# Side-chain replacements in a minibinder against a PIN family toxin

The target was a putative toxin-antitoxin system toxin component of the PIN family, from Desulfovibrionales: MTKAERFVIDSNVLISAALRASGPPAGLLEALHRSTAVLLFSHETQAELVSRLMKNKFDRYVSVPMRQRFLAQLDAVSEYVPIVNRPMGCRDPEDDIFLETAVNGNADCLITGDKDLLAMHPFQGIPILLPAQGLMLFFSG

The starting design was a minibinder of 72 residues: MSKEEQIKIIKKMLKKLRNIYKIVFILEDRIDKSDDSGSEKNKKIKKILEKIQLILQAKIQELREILHALQQ

Two binder helices faced a site comprising the target's Leu32 to Val38, His43, the helix carrying Arg69 to Val77, and the strand from Ser78 to Tyr80. All structures were modelled, and every effect on binding was predicted rather than measured. Each candidate was made from, and compared with, the best design so far, termed the incumbent.

## Phenylalanine, serine and valine in place of Arg18, Tyr21 and Ile60

The three replaced residues shared a largely nonpolar target patch: Arg18 lay against Val38 and Val77, Tyr21 against Gln73, Ala76 and Val77, and Ile60 against Ala76. The predicted binding outlook was strongly negative. No reliable pose emerged, perhaps because the patch lost its cover, and no single replacement could be blamed.

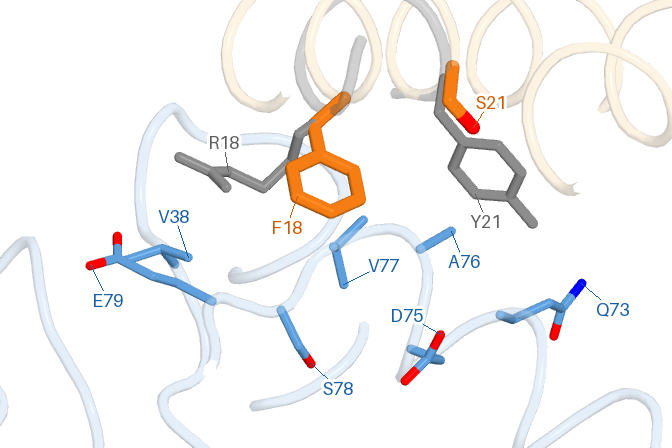
Phenylalanine and serine in place of Arg18 and Tyr21, superposed on the incumbent's pose near target Val38, Ala76 and Val77 (old side chains gray, new orange, target blue). Each close-up shows one of several predicted models, with close polar atoms joined by dashes; the text counts only contacts that most of the models share.

## Leucine, phenylalanine and threonine in place of Arg18, Gln61 and His68

Before replacement, Arg18 covered the target's valines, while Gln61 and His68 grazed target Asp75 and His43, respectively. The incumbent was predicted to remain by far the better binder. This candidate also could not be placed reliably, casting suspicion on the shared loss of Arg18.

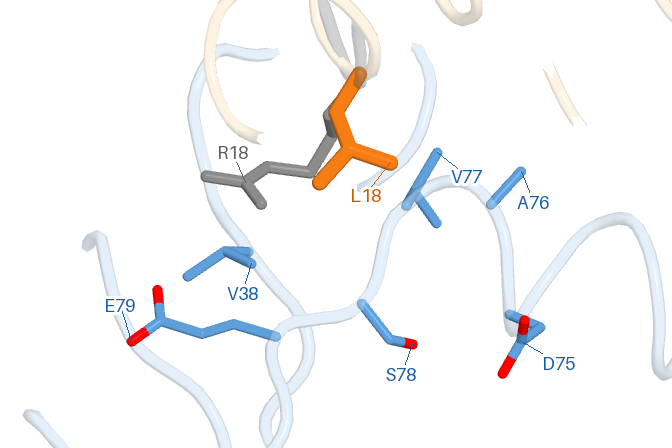
Leucine in place of Arg18, superposed on the incumbent's pose near target Val38 and Val77.

## Glutamate in place of Gln57

Gln57, on the binder's second helix, only brushed target Ala72 and Ala76. With glutamate there, the design was predicted to bind more tightly and became the incumbent. Glu57 rested against target Ala72 and formed a salt bridge with target Arg69, which lost its bridge to binder Glu28. Position 57 plausibly offered that arginine a better placed negative charge.

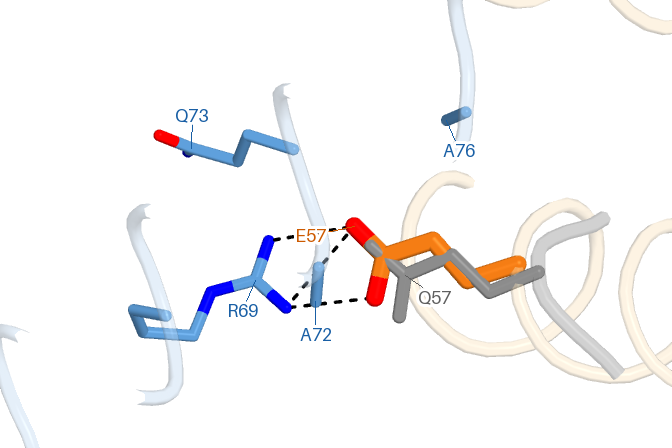
Glutamate in place of Gln57, with target Arg69 and Ala72.

## Asparagine in place of Phe25

Phe25, on the binder's first helix, lay against target His33. The predicted outlook for asparagine was positive, and it was carried forward. Asn25 hydrogen-bonded to the backbone of His33, suggesting that this helix end suited a small polar partner. Among other shifts, binder Arg18 gained a backbone hydrogen bond to target Ser78, and binder Asp29 no longer lay near the like-charged target Glu30.

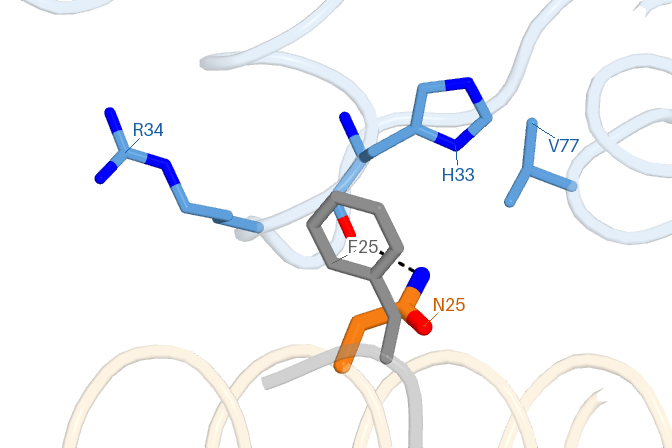
Asparagine in place of Phe25, with target His33 and Arg34.

## Phenylalanine in place of Tyr21

This replacement removed the hydroxyl from a ring resting on target Ala76 and Val77. The incumbent was predicted to be much the better binder. The ring kept both contacts, although binder Asp29 again approached target Glu30 and binder Ile60 lost contact with target Asp75. These changes did not readily explain so large an effect.

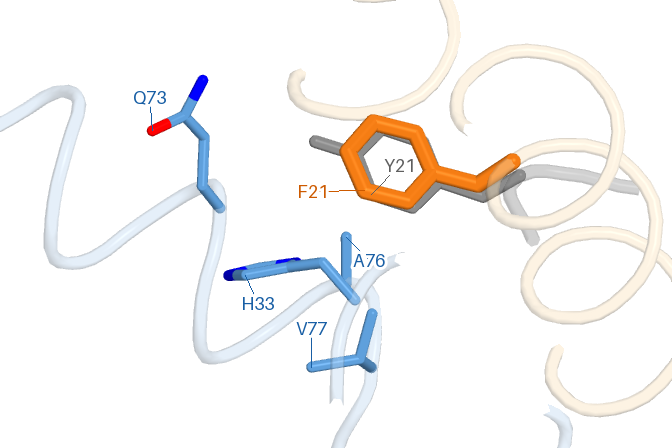
Phenylalanine in place of Tyr21, with target Ala76 and Val77.

## Arginine in place of Ile26

Binder Ile26 made only glancing contact with target Arg34. With arginine there, the design was expected to bind about as before, and the incumbent stayed. Arg26 settled against Arg34, but binder Ile60 parted from target Asp75, possibly offsetting any gain.

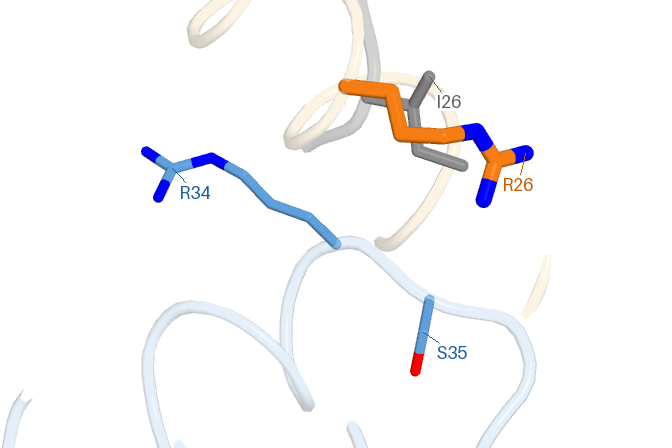
Arginine in place of Ile26, with target Arg34 and Ser35.

## Histidine in place of Lys33

Lys33, on the binder's first helix, had no persistent target contact. The predicted outlook for histidine was neutral, and it was not kept. The new ring merely skimmed target Arg34, probably too lightly to matter.

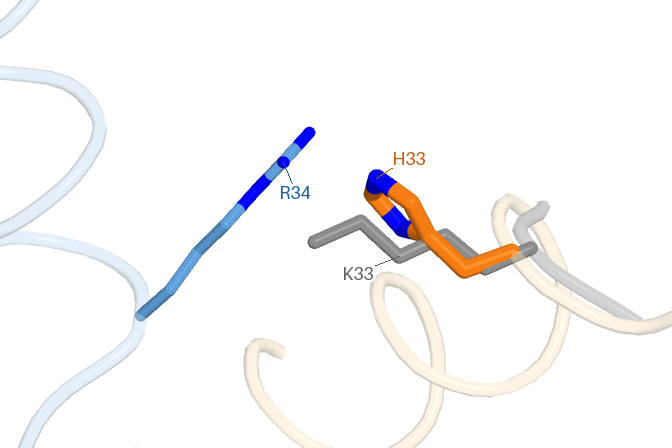
Histidine in place of Lys33, with target Arg34.

## Arginine, aspartate and glutamate in place of Lys3, Glu50 and Gln71

None of the replaced binder residues consistently reached the target. The candidate was predicted roughly to match the incumbent, which was retained. Asp50 formed a salt bridge with target Arg69, perhaps adding little because binder Glu57 already paired with that charge.

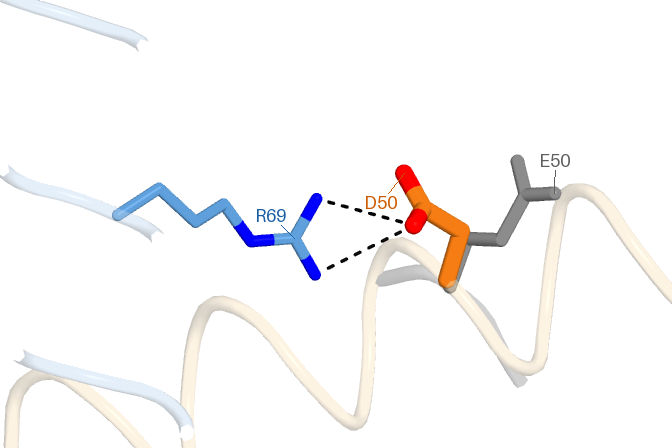
Aspartate in place of Glu50, with target Arg69.

## Alanine in place of Asn25

This replacement removed the amide that bonded to the backbone of target His33. The design was then predicted to bind more loosely and was set aside. Ala25 made no lasting contact, suggesting that asparagine had contributed through its hydrogen bond and not simply by being smaller than phenylalanine.

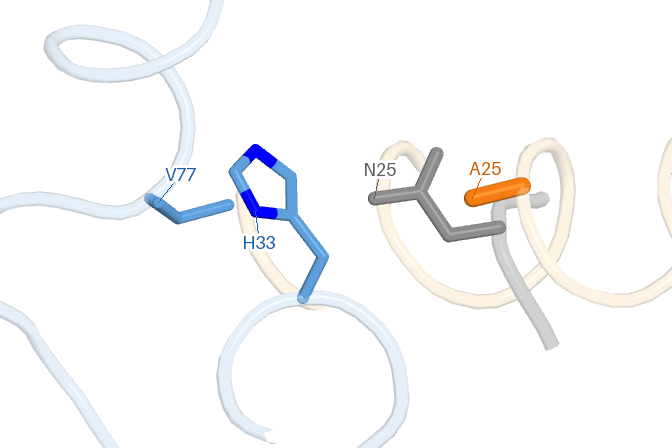
Alanine in place of Asn25, with target His33.

## Glutamine in place of Ile26

Binder Ile26 still scarcely reached target Arg34. The predicted outlook for glutamine was neutral, leaving the incumbent unchanged. Gln26 lay against Arg34 and hydrogen-bonded to its backbone, a bond that may only have repaid the cost of displacing water.

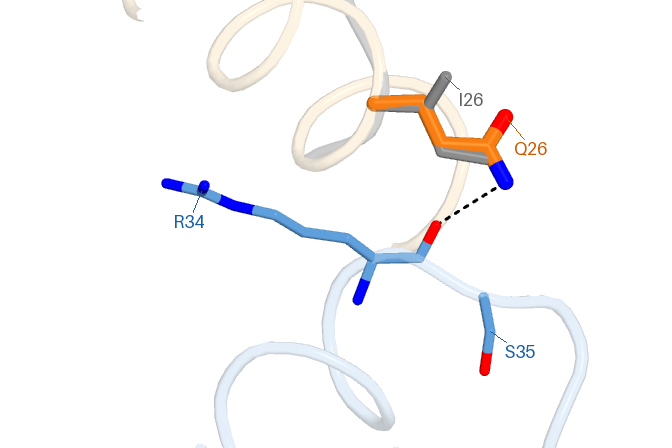
Glutamine in place of Ile26, with target Arg34 and Ser35.

## Aspartate in place of Lys33

This replacement reversed the charge at a binder position lacking a stable target partner. The incumbent was predicted to remain the better binder. Asp33 found no partner either. Binder Ile60 lost contact with target Asp75, but that had also happened in neutral candidates, so the contacts left the decline unexplained.

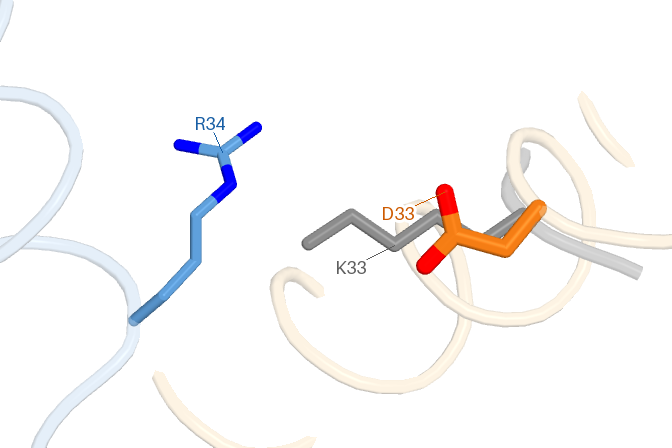
Aspartate in place of Lys33, with target Arg34.

## Alanine in place of Arg18

Binder Arg18 lay across target Val38 and Val77 and bonded to the backbone of target Ser78. With alanine there, the design was predicted to bind far more loosely and was discarded. Ala18 only grazed target Ala76. Arginine apparently served twice, covering the valines with its long stem and donating a hydrogen bond from its tip.

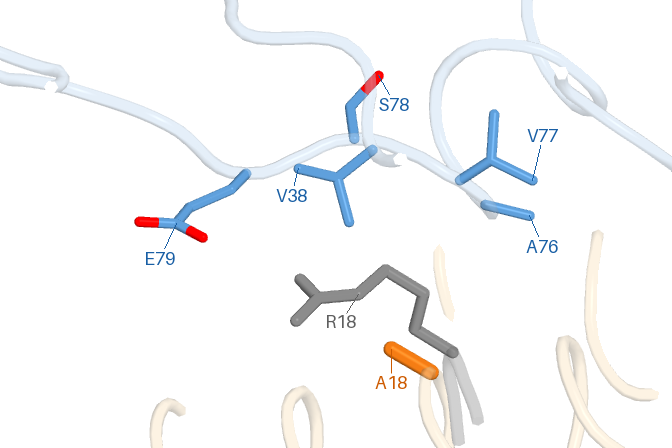
Alanine in place of Arg18, with target Val38, Val77 and Ser78.

## Proline, arginine and lysine in place of Lys22, Glu57 and Arg64

Binder Lys22 hydrogen-bonded to the backbone of target Leu32, Ser35 and Ala37, and binder Glu57 paired with target Arg69. Binder Arg64 engaged target Asp75, Ser78 and Tyr80. The predicted outlook for replacing all three was strongly negative. No dependable pose was obtained. Proline could have distorted the first helix and Arg57 could have repelled target Arg69, but their effects were not separable.

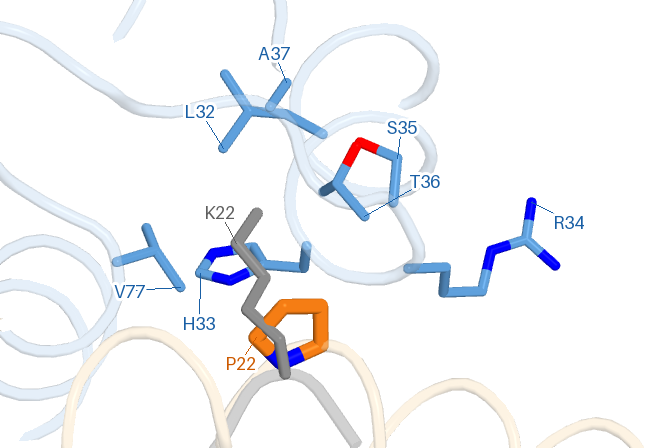
Proline in place of Lys22, superposed on the incumbent's pose near target Leu32, Ser35 and Ala37.

## Arginine, alanine and valine in place of Ile26, Asp29 and Ile60

Binder Ile26 brushed target Arg34, binder Asp29 formed a salt bridge with it, and binder Ile60 rested on target Asp75 and Ala76. The candidate was predicted to outperform the incumbent, and all three replacements were carried forward. Arg26 lay along Arg34 and bonded to its backbone, Ala29 touched it without the salt bridge, and Val60 kept isoleucine's contacts. Because Arg26 alone had been neutral, the gain presumably came from the other replacements or from the combination.

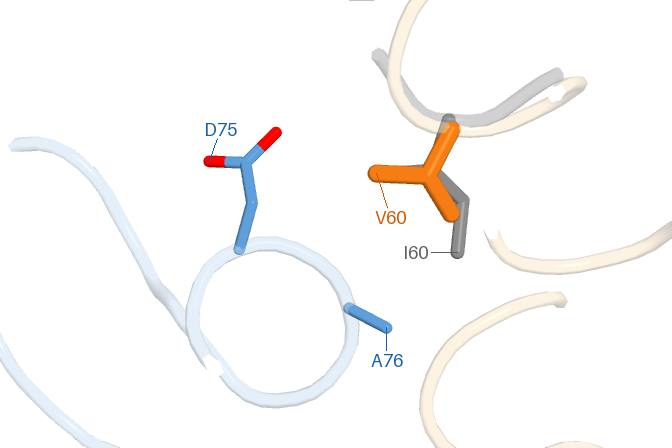
Valine in place of Ile60, with target Asp75 and Ala76.

## Glutamine, lysine and arginine in place of Lys43, Arg64 and His68

On the binder's second helix, Lys43 had no regular target contact and His68 leaned on target His43. Binder Arg64 held target Asp75 by a salt bridge and a backbone hydrogen bond while lying against target Tyr80. After the replacements, the design was predicted to bind more loosely and was not adopted. Arg68 gained a hydrogen bond to target His43 and Lys64 bonded to target Ser78, but the salt bridge and Tyr80 contact disappeared, possibly outweighing those gains.

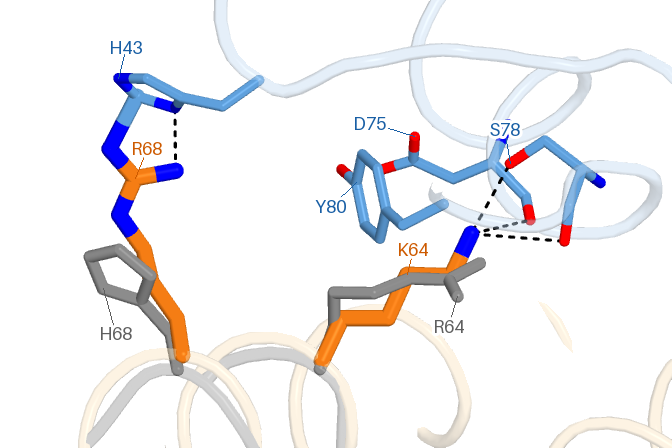
Lysine and arginine in place of Arg64 and His68, with target His43, Asp75 and Tyr80.

## Lysine in place of Arg64

Here only Arg64, the partner of target Asp75 and Tyr80, was replaced. The predicted outlook was negative, and the incumbent stood. Lys64 kept those contacts, including the salt bridge, and bonded to target Ser78. As in the preceding candidate, however, binder Arg18 lost its bond to the Ser78 backbone, suggesting that lysine competed for it.

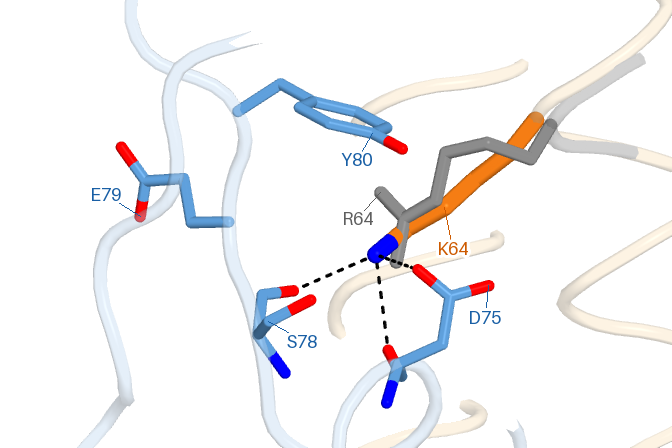
Lysine in place of Arg64, with target Asp75, Ser78 and Tyr80.

## The final design and the target's preferences

The best design carried Asn25, Arg26, Ala29, Glu57 and Val60. Its interface was modelled with confidence, and it was predicted to bind far better than the starting design.

Its sequence was: MSKEEQIKIIKKMLKKLRNIYKIVNRLEARIDKSDDSGSEKNKKIKKILEKIQLILEAKVQELREILHALQQ

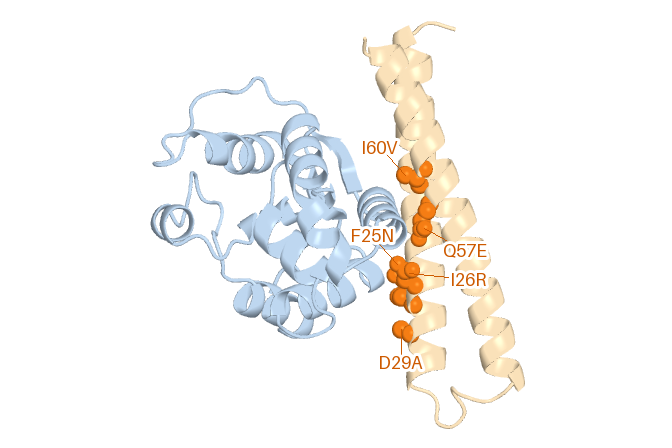
The final complex, with the target pale blue, the binder pale orange and side chains differing from the start as orange spheres.

On the binder's first helix, the predictions favored arginine at 18 and tyrosine at 21 over the target's Val38, Ala76 and Val77, and a small hydrogen-bonding side chain at 25 for the backbone of target His33. Binder Lys22 bonded to the neighboring target backbone, although it was never replaced alone. On the second helix, they favored an acid at 57 facing target Arg69 and arginine at 64 against target Asp75 and Tyr80. Binder Arg26, Ala29 and Val60 were favored as a set.

The predictions argued against alanine at binder positions 18 or 25, aspartate at 33, and even the conservative choices of phenylalanine at 21 and lysine at 64. Added contacts with target Arg34 or Arg69 did not always improve predicted binding.